Substitutions in a helical minibinder against a histone H3 lysine 4 methyltransferase

The target, a eukaryotic [histone H3]-lysine(4) N-trimethyltransferase, presents a site built largely from loops, where nonpolar side chains lie among charged groups and exposed backbone. The chemical problem is to cover that surface with a 65-residue, two-helix binder without leaving polar groups stranded. A structure prediction model supplies every structure and binding effect described here, and none is measured.

Target sequence: MEAIAPDDMIVEYVGQKVRNTVADVREKAYERRGIGSSYLFRIDDTTVIDATRMGNFARFINHSCQPNCYAKVVTVDGDKRIVIYSKTIINKGDEITYDYKFPIEEDKVDCLCGAPNCRGTLN

Starting binder: SRREKRRLILEILAEQAKRRIAELEEEIRRLESSGGSDSEEARRLKAELQSMEQFFERQFEKQLQ

The predicted pose of the binder on its target:
Amino acid sequence: MEAIAPDDMIVEYVGQKVRNTVADVREKAYERRGIGSSYLFRIDDTTVIDATRMGNFARFINHSCQPNCYAKVVTVDGDKRIVIYSKTIINKGDEITYDYKFPIEEDKVDCLCGAPNCRGTLN
Amino acid sequence: SRREKRRLILEILAEQAKRRIAELEEEIRRLESSGGSDSEEARRLKAELQSMEQFFERQFEKQLQ
């Protein structure tokens, strides 16, 4: 197989589900301890997937302002999961990316995705 | 096939993880060459590198065996 068709399942974003308040505490603790990257996927206002210590390779999917994937909330028996799907064809040698959708705030975070028409910031 | 698709996905994602590890290694080398090896930034990057290497080794063994 040399390519992945559009709208095909890629991978689930696996990690420990925690409430948003726990995730906020963890994120600051990760920063203070110098762990560097925290791997948090915020599903909604109450639930976050923390893949920092436990997860799969989905945590290495980078941001792009022009991504070839998208994230979808899938509910299985009341359990919300994040599943990554291809948005466009993905060829061997391509990078898998999605738009992180950071909240828009005054504090901008630089974006280095290299995409044409990049907005220059993650938010 | 679905099995071939899964292998392609894992190859792409493993390569992305390897690239991030290599980027951290290079950034640490830049800091060390400029005399910043004991800085808070250098410690943060080294901790992140160690964490990523341990994670990659666990995932690599799990998915390739």

Each design is built on and compared with the reference, the best binder so far, which is initially the starting sequence. Substitutions always refer to the binder.

The first design, p.Ser1Met + p.Arg44Gln + p.Ser51Tyr, is expected to weaken binding. In the second helix, Tyr51 gains packing and a backbone hydrogen bond at target Arg53, but Gln44 gives up the arginine's contact with target Gly34 and only grazes target Arg33. The binder's N-terminus remains marginal. No single substitution can be blamed.

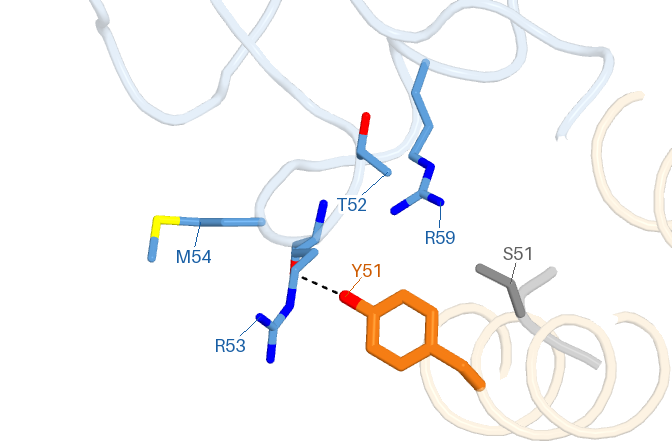
p.Ser51Tyr near target Thr52, Arg53 and Arg59, with the old side chain gray, the new one orange and the target blue. The close-ups each come from a single predicted structure, whose polar contacts are dashed; only those that persist from model to model count as bonds in the text.

Per the model, p.Leu13Gln probably leaves affinity about the same. Leu13, in the first helix, packs against target Phe57, Ile61 and Ile96, while glutamine keeps only Phe57. A new salt bridge from binder Glu11 to target Lys92 may offset the loss. The reference keeps leucine.

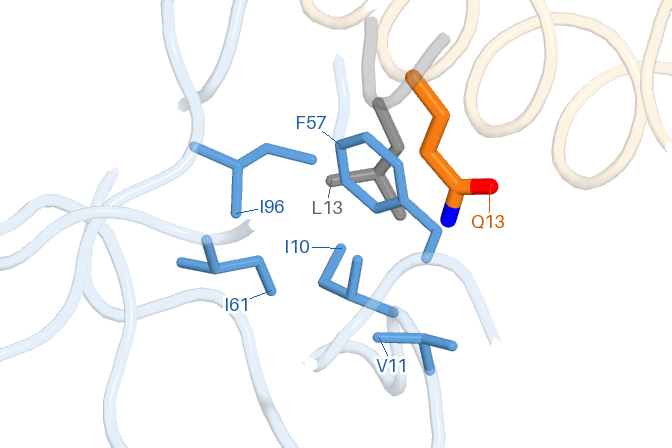
p.Leu13Gln with target Phe57, Ile61 and Ile96.

The predicted effect of p.Ile9Ser is reduced target engagement. Ile9, a turn earlier, lies against target Ile4 and Ile10. Serine retains only Ile10, and binder Lys5 also loses Ile4. A small polar side chain probably covers this nonpolar patch poorly.

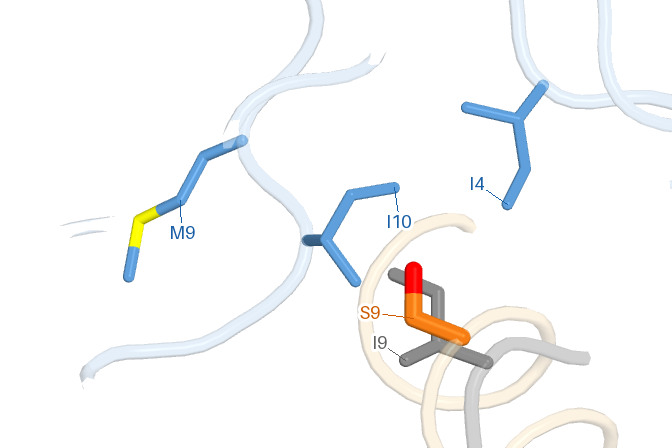
p.Ile9Ser with target Ile4, Met9 and Ile10.

The p.Phe56Tyr variant will presumably bind on par with the reference. Either ring packs from the second helix against target Phe57, and the added hydroxyl finds no partner on the target. Phe56 stays.

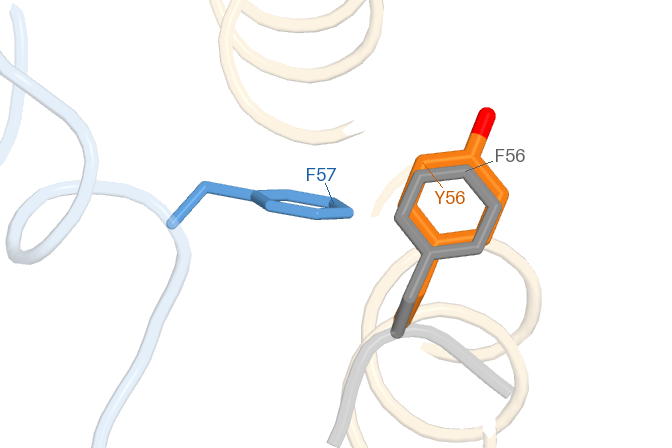
p.Phe56Tyr beside target Phe57.

The p.Gln59Glu change is predicted to help binding. Near the end of the second helix, glutamine hydrogen-bonds to the backbone of target Gly55 and packs against target Phe57. Glutamate loses that bond, keeps Phe57 and adds target Asn56. No salt bridge appears, so the contacts do not readily explain the gain. This design becomes the reference.

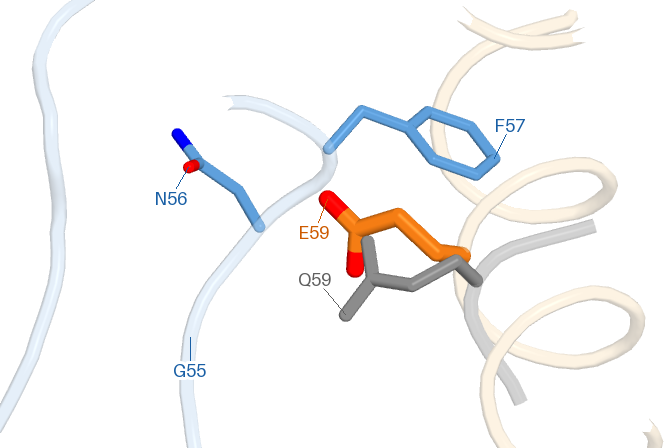
p.Gln59Glu with target Gly55, Asn56 and Phe57.

With p.Ala17Gly, the computed change is probably neutral. The alanine methyl in the first helix rests against target Phe57 and Phe60, whereas glycine only brushes the latter. That packing seems to contribute little, and Ala17 is retained.

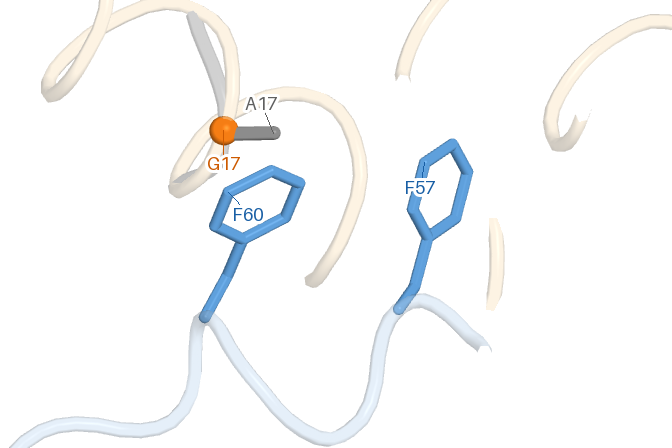
p.Ala17Gly with target Phe57 and Phe60.

Next, p.Leu8Phe + p.Glu48Arg + p.Phe60Tyr is expected to improve binding. Leu8 touches target Ala3, Ile4 and Lys92. Phenylalanine keeps the last two and spreads to target Met1, Glu2 and Asn91, as a broad ring can across neighboring loops. In the second helix, Arg48 trades glutamate's packing and backbone hydrogen bond at target Ser37 for packing on target Ile35, and Tyr60 preserves contact with target Phe57. The credit cannot be divided, and all three enter the reference.

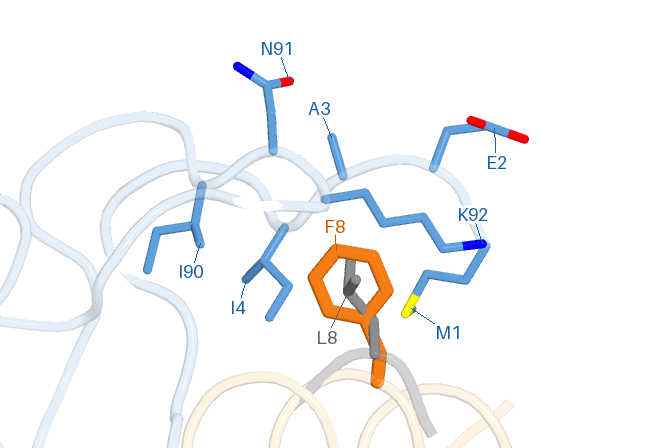
p.Leu8Phe among target Met1, Glu2, Ile4, Asn91 and Lys92.

According to the model, p.Phe8Leu + p.Leu13Lys probably lowers affinity sharply. The binder can no longer be placed reliably, so new contacts cannot be read. Leucine at position 8 is compatible with the earlier complexes, which casts suspicion on bringing a lysine charge toward target Phe57, Ile61 and Ile96, though that substitution is not isolated.

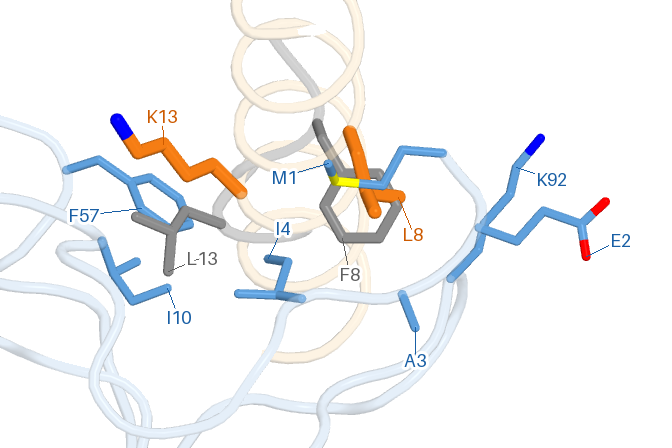
p.Phe8Leu + p.Leu13Lys with target Ile4, Ile10, Phe57 and Lys92.

Modelled target engagement for p.Phe8Met + p.Ser51Thr is comparable to the reference. Methionine lets go of target Met1 and Glu2 but holds Ile4, Asn91 and Lys92, suggesting that a long, flexible side chain can stand in for the ring. Thr51 loses the serine's contact with target Ile35. Neither is adopted.

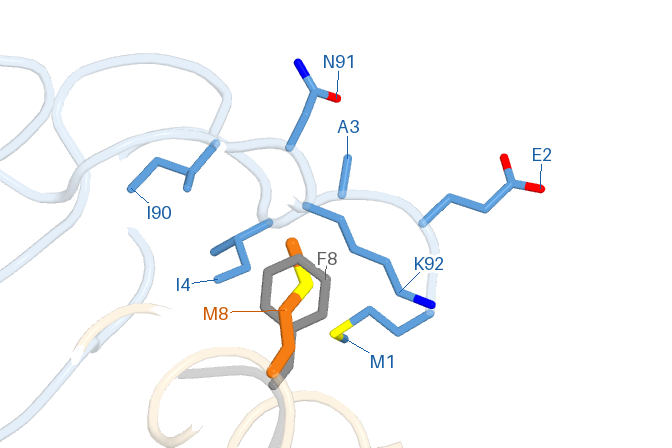
p.Phe8Met with target Met1, Ile4, Asn91 and Lys92.

The p.Gln16Arg + p.Tyr60Met variant is predicted to bind more weakly. Gln16, in the first helix, hydrogen-bonds to the backbone at target Phe60 and Ile96. Arginine loses the Ile96 bond while gaining one to target Asn62 and a salt bridge with target Glu95. Met60 still touches target Phe57, but without a ring. Either loss might outweigh the added polar contacts.

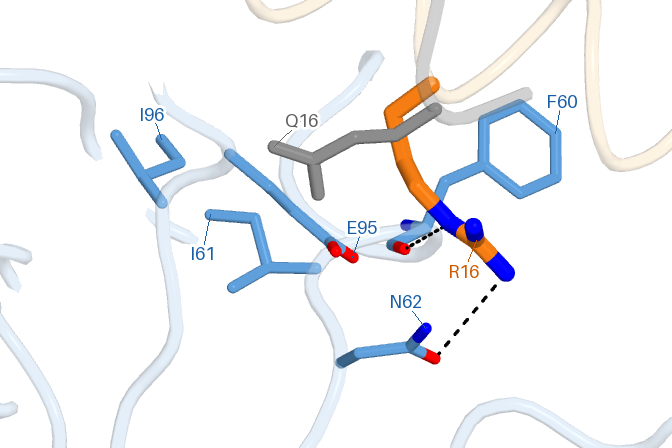
p.Gln16Arg with target Phe60, Asn62, Glu95 and Ile96.

The p.Leu13Ile change hurts computed binding. Isoleucine keeps target Phe57 and Ile61 but misses Ile96. Since glutamine also misses Ile96 without evident cost, that loss is an incomplete explanation. Branching next to the backbone, which leucine and glutamine both lack, may fit this position badly.

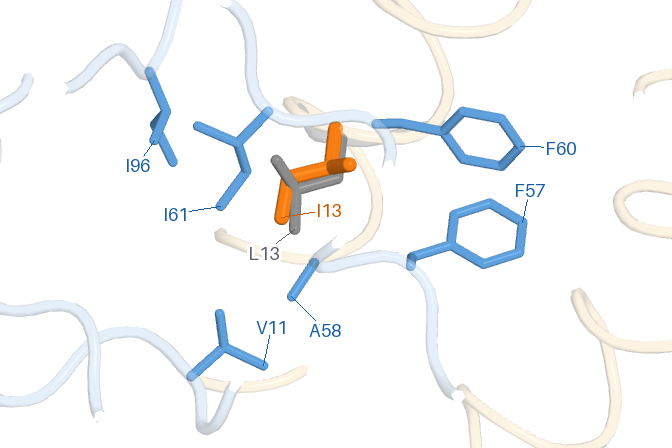
p.Leu13Ile with target Phe57, Ile61 and Ile96.

For p.Phe55Thr, the prediction is probably a worse binder. From the second helix, Phe55 spans target Gly55, Asn56, Phe57, Arg59 and Phe60. Threonine loses Gly55 and Phe57 while adding a hydrogen bond to Arg59, which apparently cannot replace the broad face of the ring.

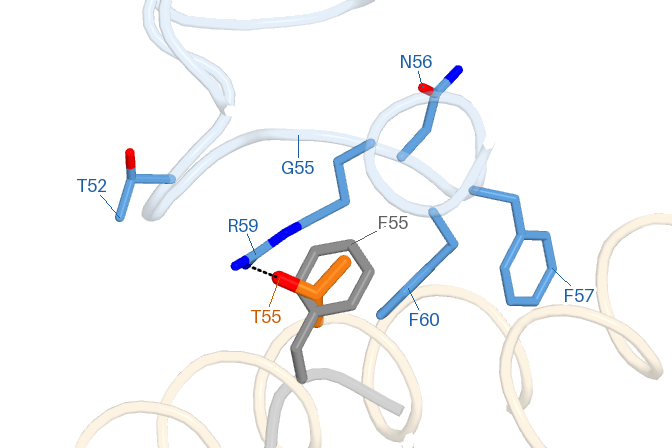
p.Phe55Thr with target Gly55, Asn56, Phe57, Arg59 and Phe60.

The pair p.Arg44Lys + p.Ser51His is expected to strengthen binding. Lys44 preserves the charge and the packing on target Gly34. His51 keeps the serine's contact with target Ile35 and adds packing and a backbone hydrogen bond at target Thr52. The compact polar ring is a plausible source of the gain, although it is not tested alone. Both substitutions join the reference.

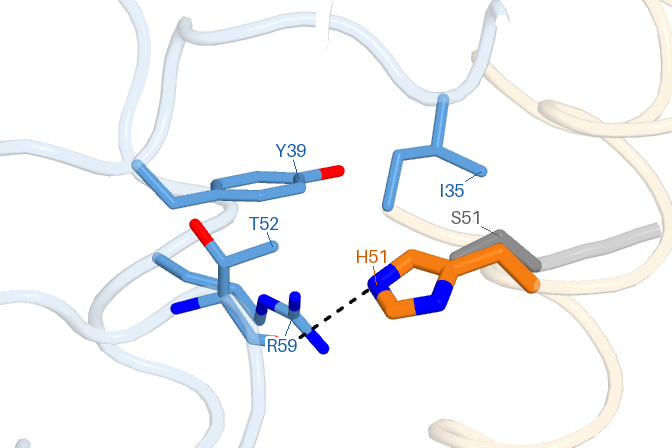
p.Ser51His with target Ile35, Tyr39 and Thr52.

Per the model, p.Ile9Phe + p.Arg20Tyr + p.Arg43Trp probably reduces affinity greatly. Phe9 extends beyond target Ile4 and Ile10 to Val11, Ile61 and Ile96, while binder Lys5 loses its hydrogen bond to the backbone of target Met9. Tyr20 keeps a bond to target Asn62 and adds one to Glu95, but leaves target Phe60. Trp43 swaps a backbone bond at target Arg32 for packing on Arg33. The added bulk may disturb the fit despite its wider reach, but the three effects cannot be separated.

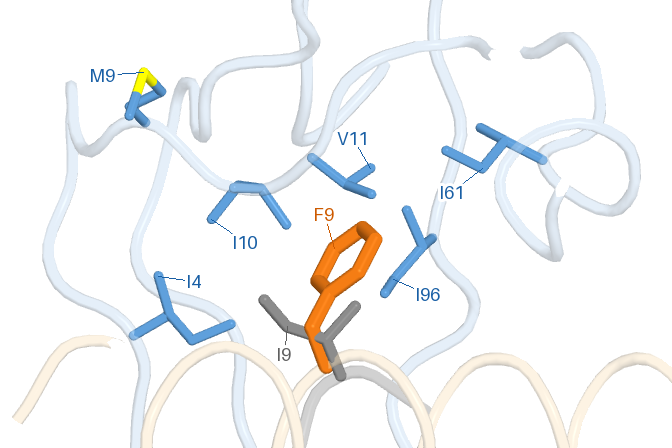
p.Ile9Phe with target Ile4, Ile10, Val11, Ile61 and Ile96.

The modelled effect of p.Tyr60Leu is reduced engagement. Leucine still packs against target Phe57, but binder Phe55 loses its own contact with that residue. A ring at binder position 60 may help organize the aromatic cluster, which would also fit the earlier result with methionine.

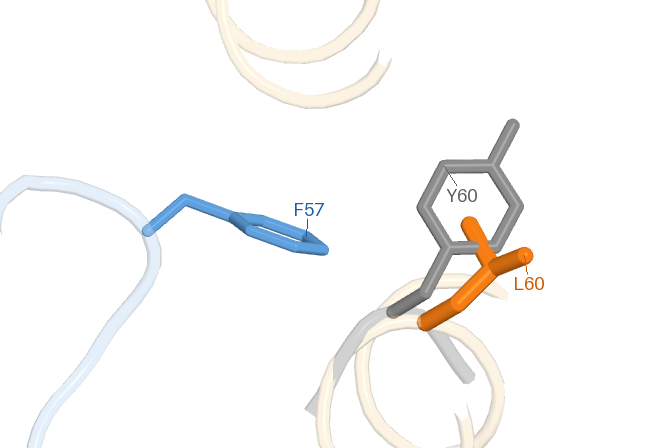
p.Tyr60Leu beside target Phe57.

The p.Phe8Ile + p.Arg58Leu + p.Tyr60Phe variant is predicted to show weaker binding. Ile8 retains only target Glu2, giving up the ring's reach from target Met1 to Lys92. Leu58 drops a faint contact with target Arg53, and binder Phe60 still meets target Phe57. Lost coverage at position 8 is the most visible candidate, though the missing tyrosine hydroxyl could also matter.

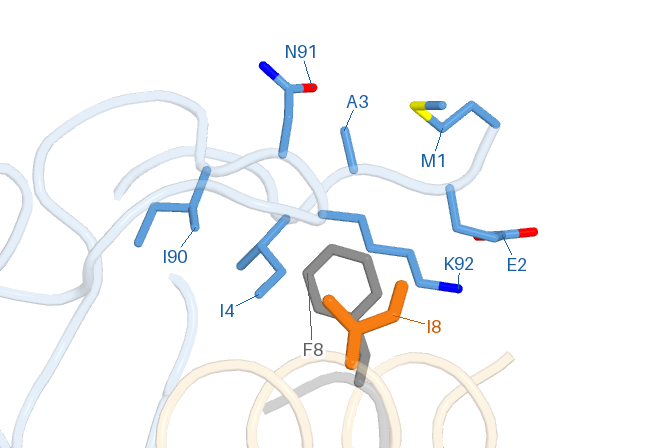
p.Phe8Ile with target Met1, Glu2, Ile4, Asn91 and Lys92.

The p.Phe8Met + p.Leu13Ala + p.Lys44Arg change is predicted to hurt binding severely. Met8 keeps much of the ring's footprint, and Arg44 still packs on target Gly34. Ala13 retains target Phe57 but loses Ile61 and Ile96. Because Met8 and Arg44 are tolerated together earlier, alanine is the likeliest cause, perhaps leaving empty a space that glutamine can still partly fill.

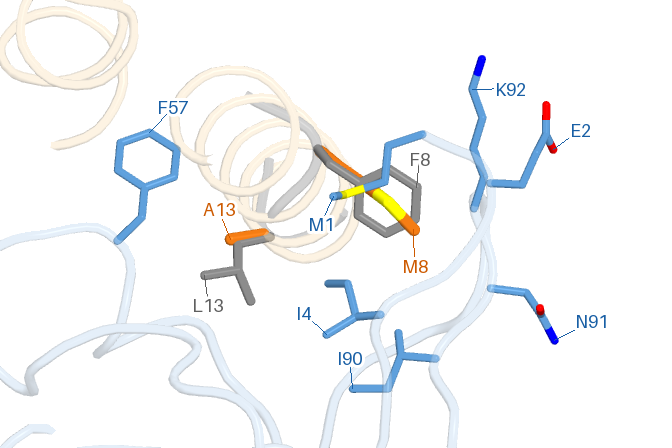
p.Phe8Met + p.Leu13Ala with target Ile4, Phe57, Asn91 and Lys92.

With p.Phe55Leu, the model points to a probably much worse binder. Leucine keeps only target Arg59, losing Gly55, Asn56, Phe57 and Phe60, and binder Arg20 loses its hydrogen bond to target Asn62. Taken with threonine, this suggests that the position needs a broad, flat side chain and that hydrophobicity alone is insufficient.

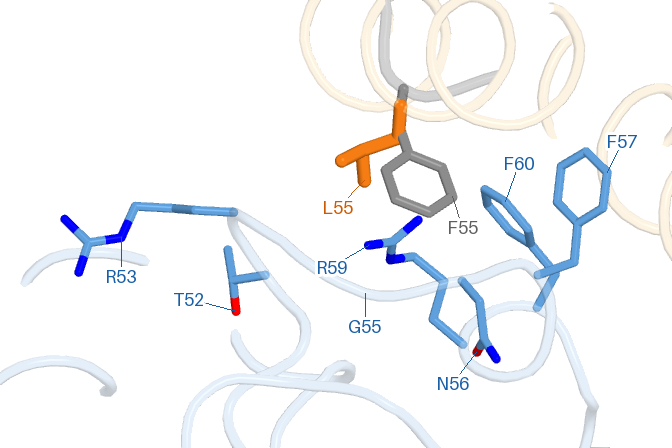
p.Phe55Leu with target Gly55, Asn56, Phe57, Arg59 and Phe60.

The best design overall is p.Leu8Phe + p.Arg44Lys + p.Glu48Arg + p.Ser51His + p.Gln59Glu + p.Phe60Tyr. It is predicted to bind far better than the starting sequence, with a confidently modelled interface.

Final binder: SRREKRRFILEILAEQAKRRIAELEEEIRRLESSGGSDSEEARKLKARLQHMEQFFEREYEKQLQ

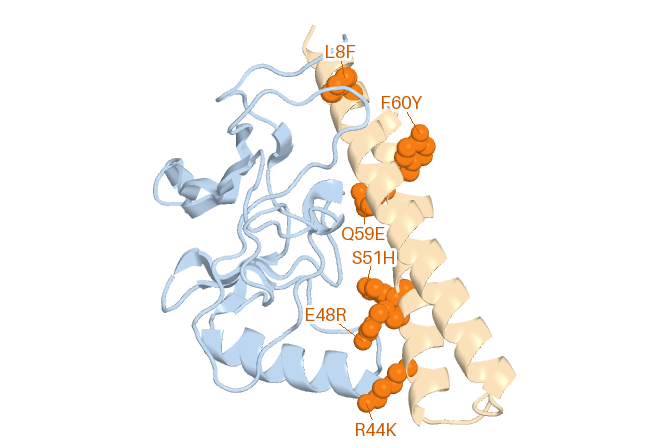
The final complex, with the target pale blue, the binder pale orange and side chains that differ from the start shown as orange spheres.

The predictions favor an aromatic cluster from the binder's second helix around target Phe57 and Phe60. Binder Phe55 is its best-supported member, position 56 accepts phenylalanine or tyrosine, and position 60 prefers tyrosine to leucine. Along the first helix they favor Ile9 against target Ile4 and Ile10, Leu13 against target Phe57, Ile61 and Ile96, and a side chain at position 8 that reaches from target Ile4 to Lys92, with phenylalanine retained and methionine apparently tolerated. Glutamine is acceptable at position 13, and position 17 needs little bulk.

At the polar margins, the favored design uses binder Lys5, Gln16, Arg43, Arg48 and His51 to hydrogen-bond to the target backbone, and Arg20 to reach target Asn62, though none of these is tested alone. Glu59 is favored on its own, yet has no steady target contact in the final model. The predictions argue against leucine or threonine at binder position 55, serine at 9 and isoleucine at 13. On evidence from combined substitutions only, they also discourage lysine or alanine at 13, isoleucine at 8, and loading positions 9, 20 and 43 with aromatic rings together.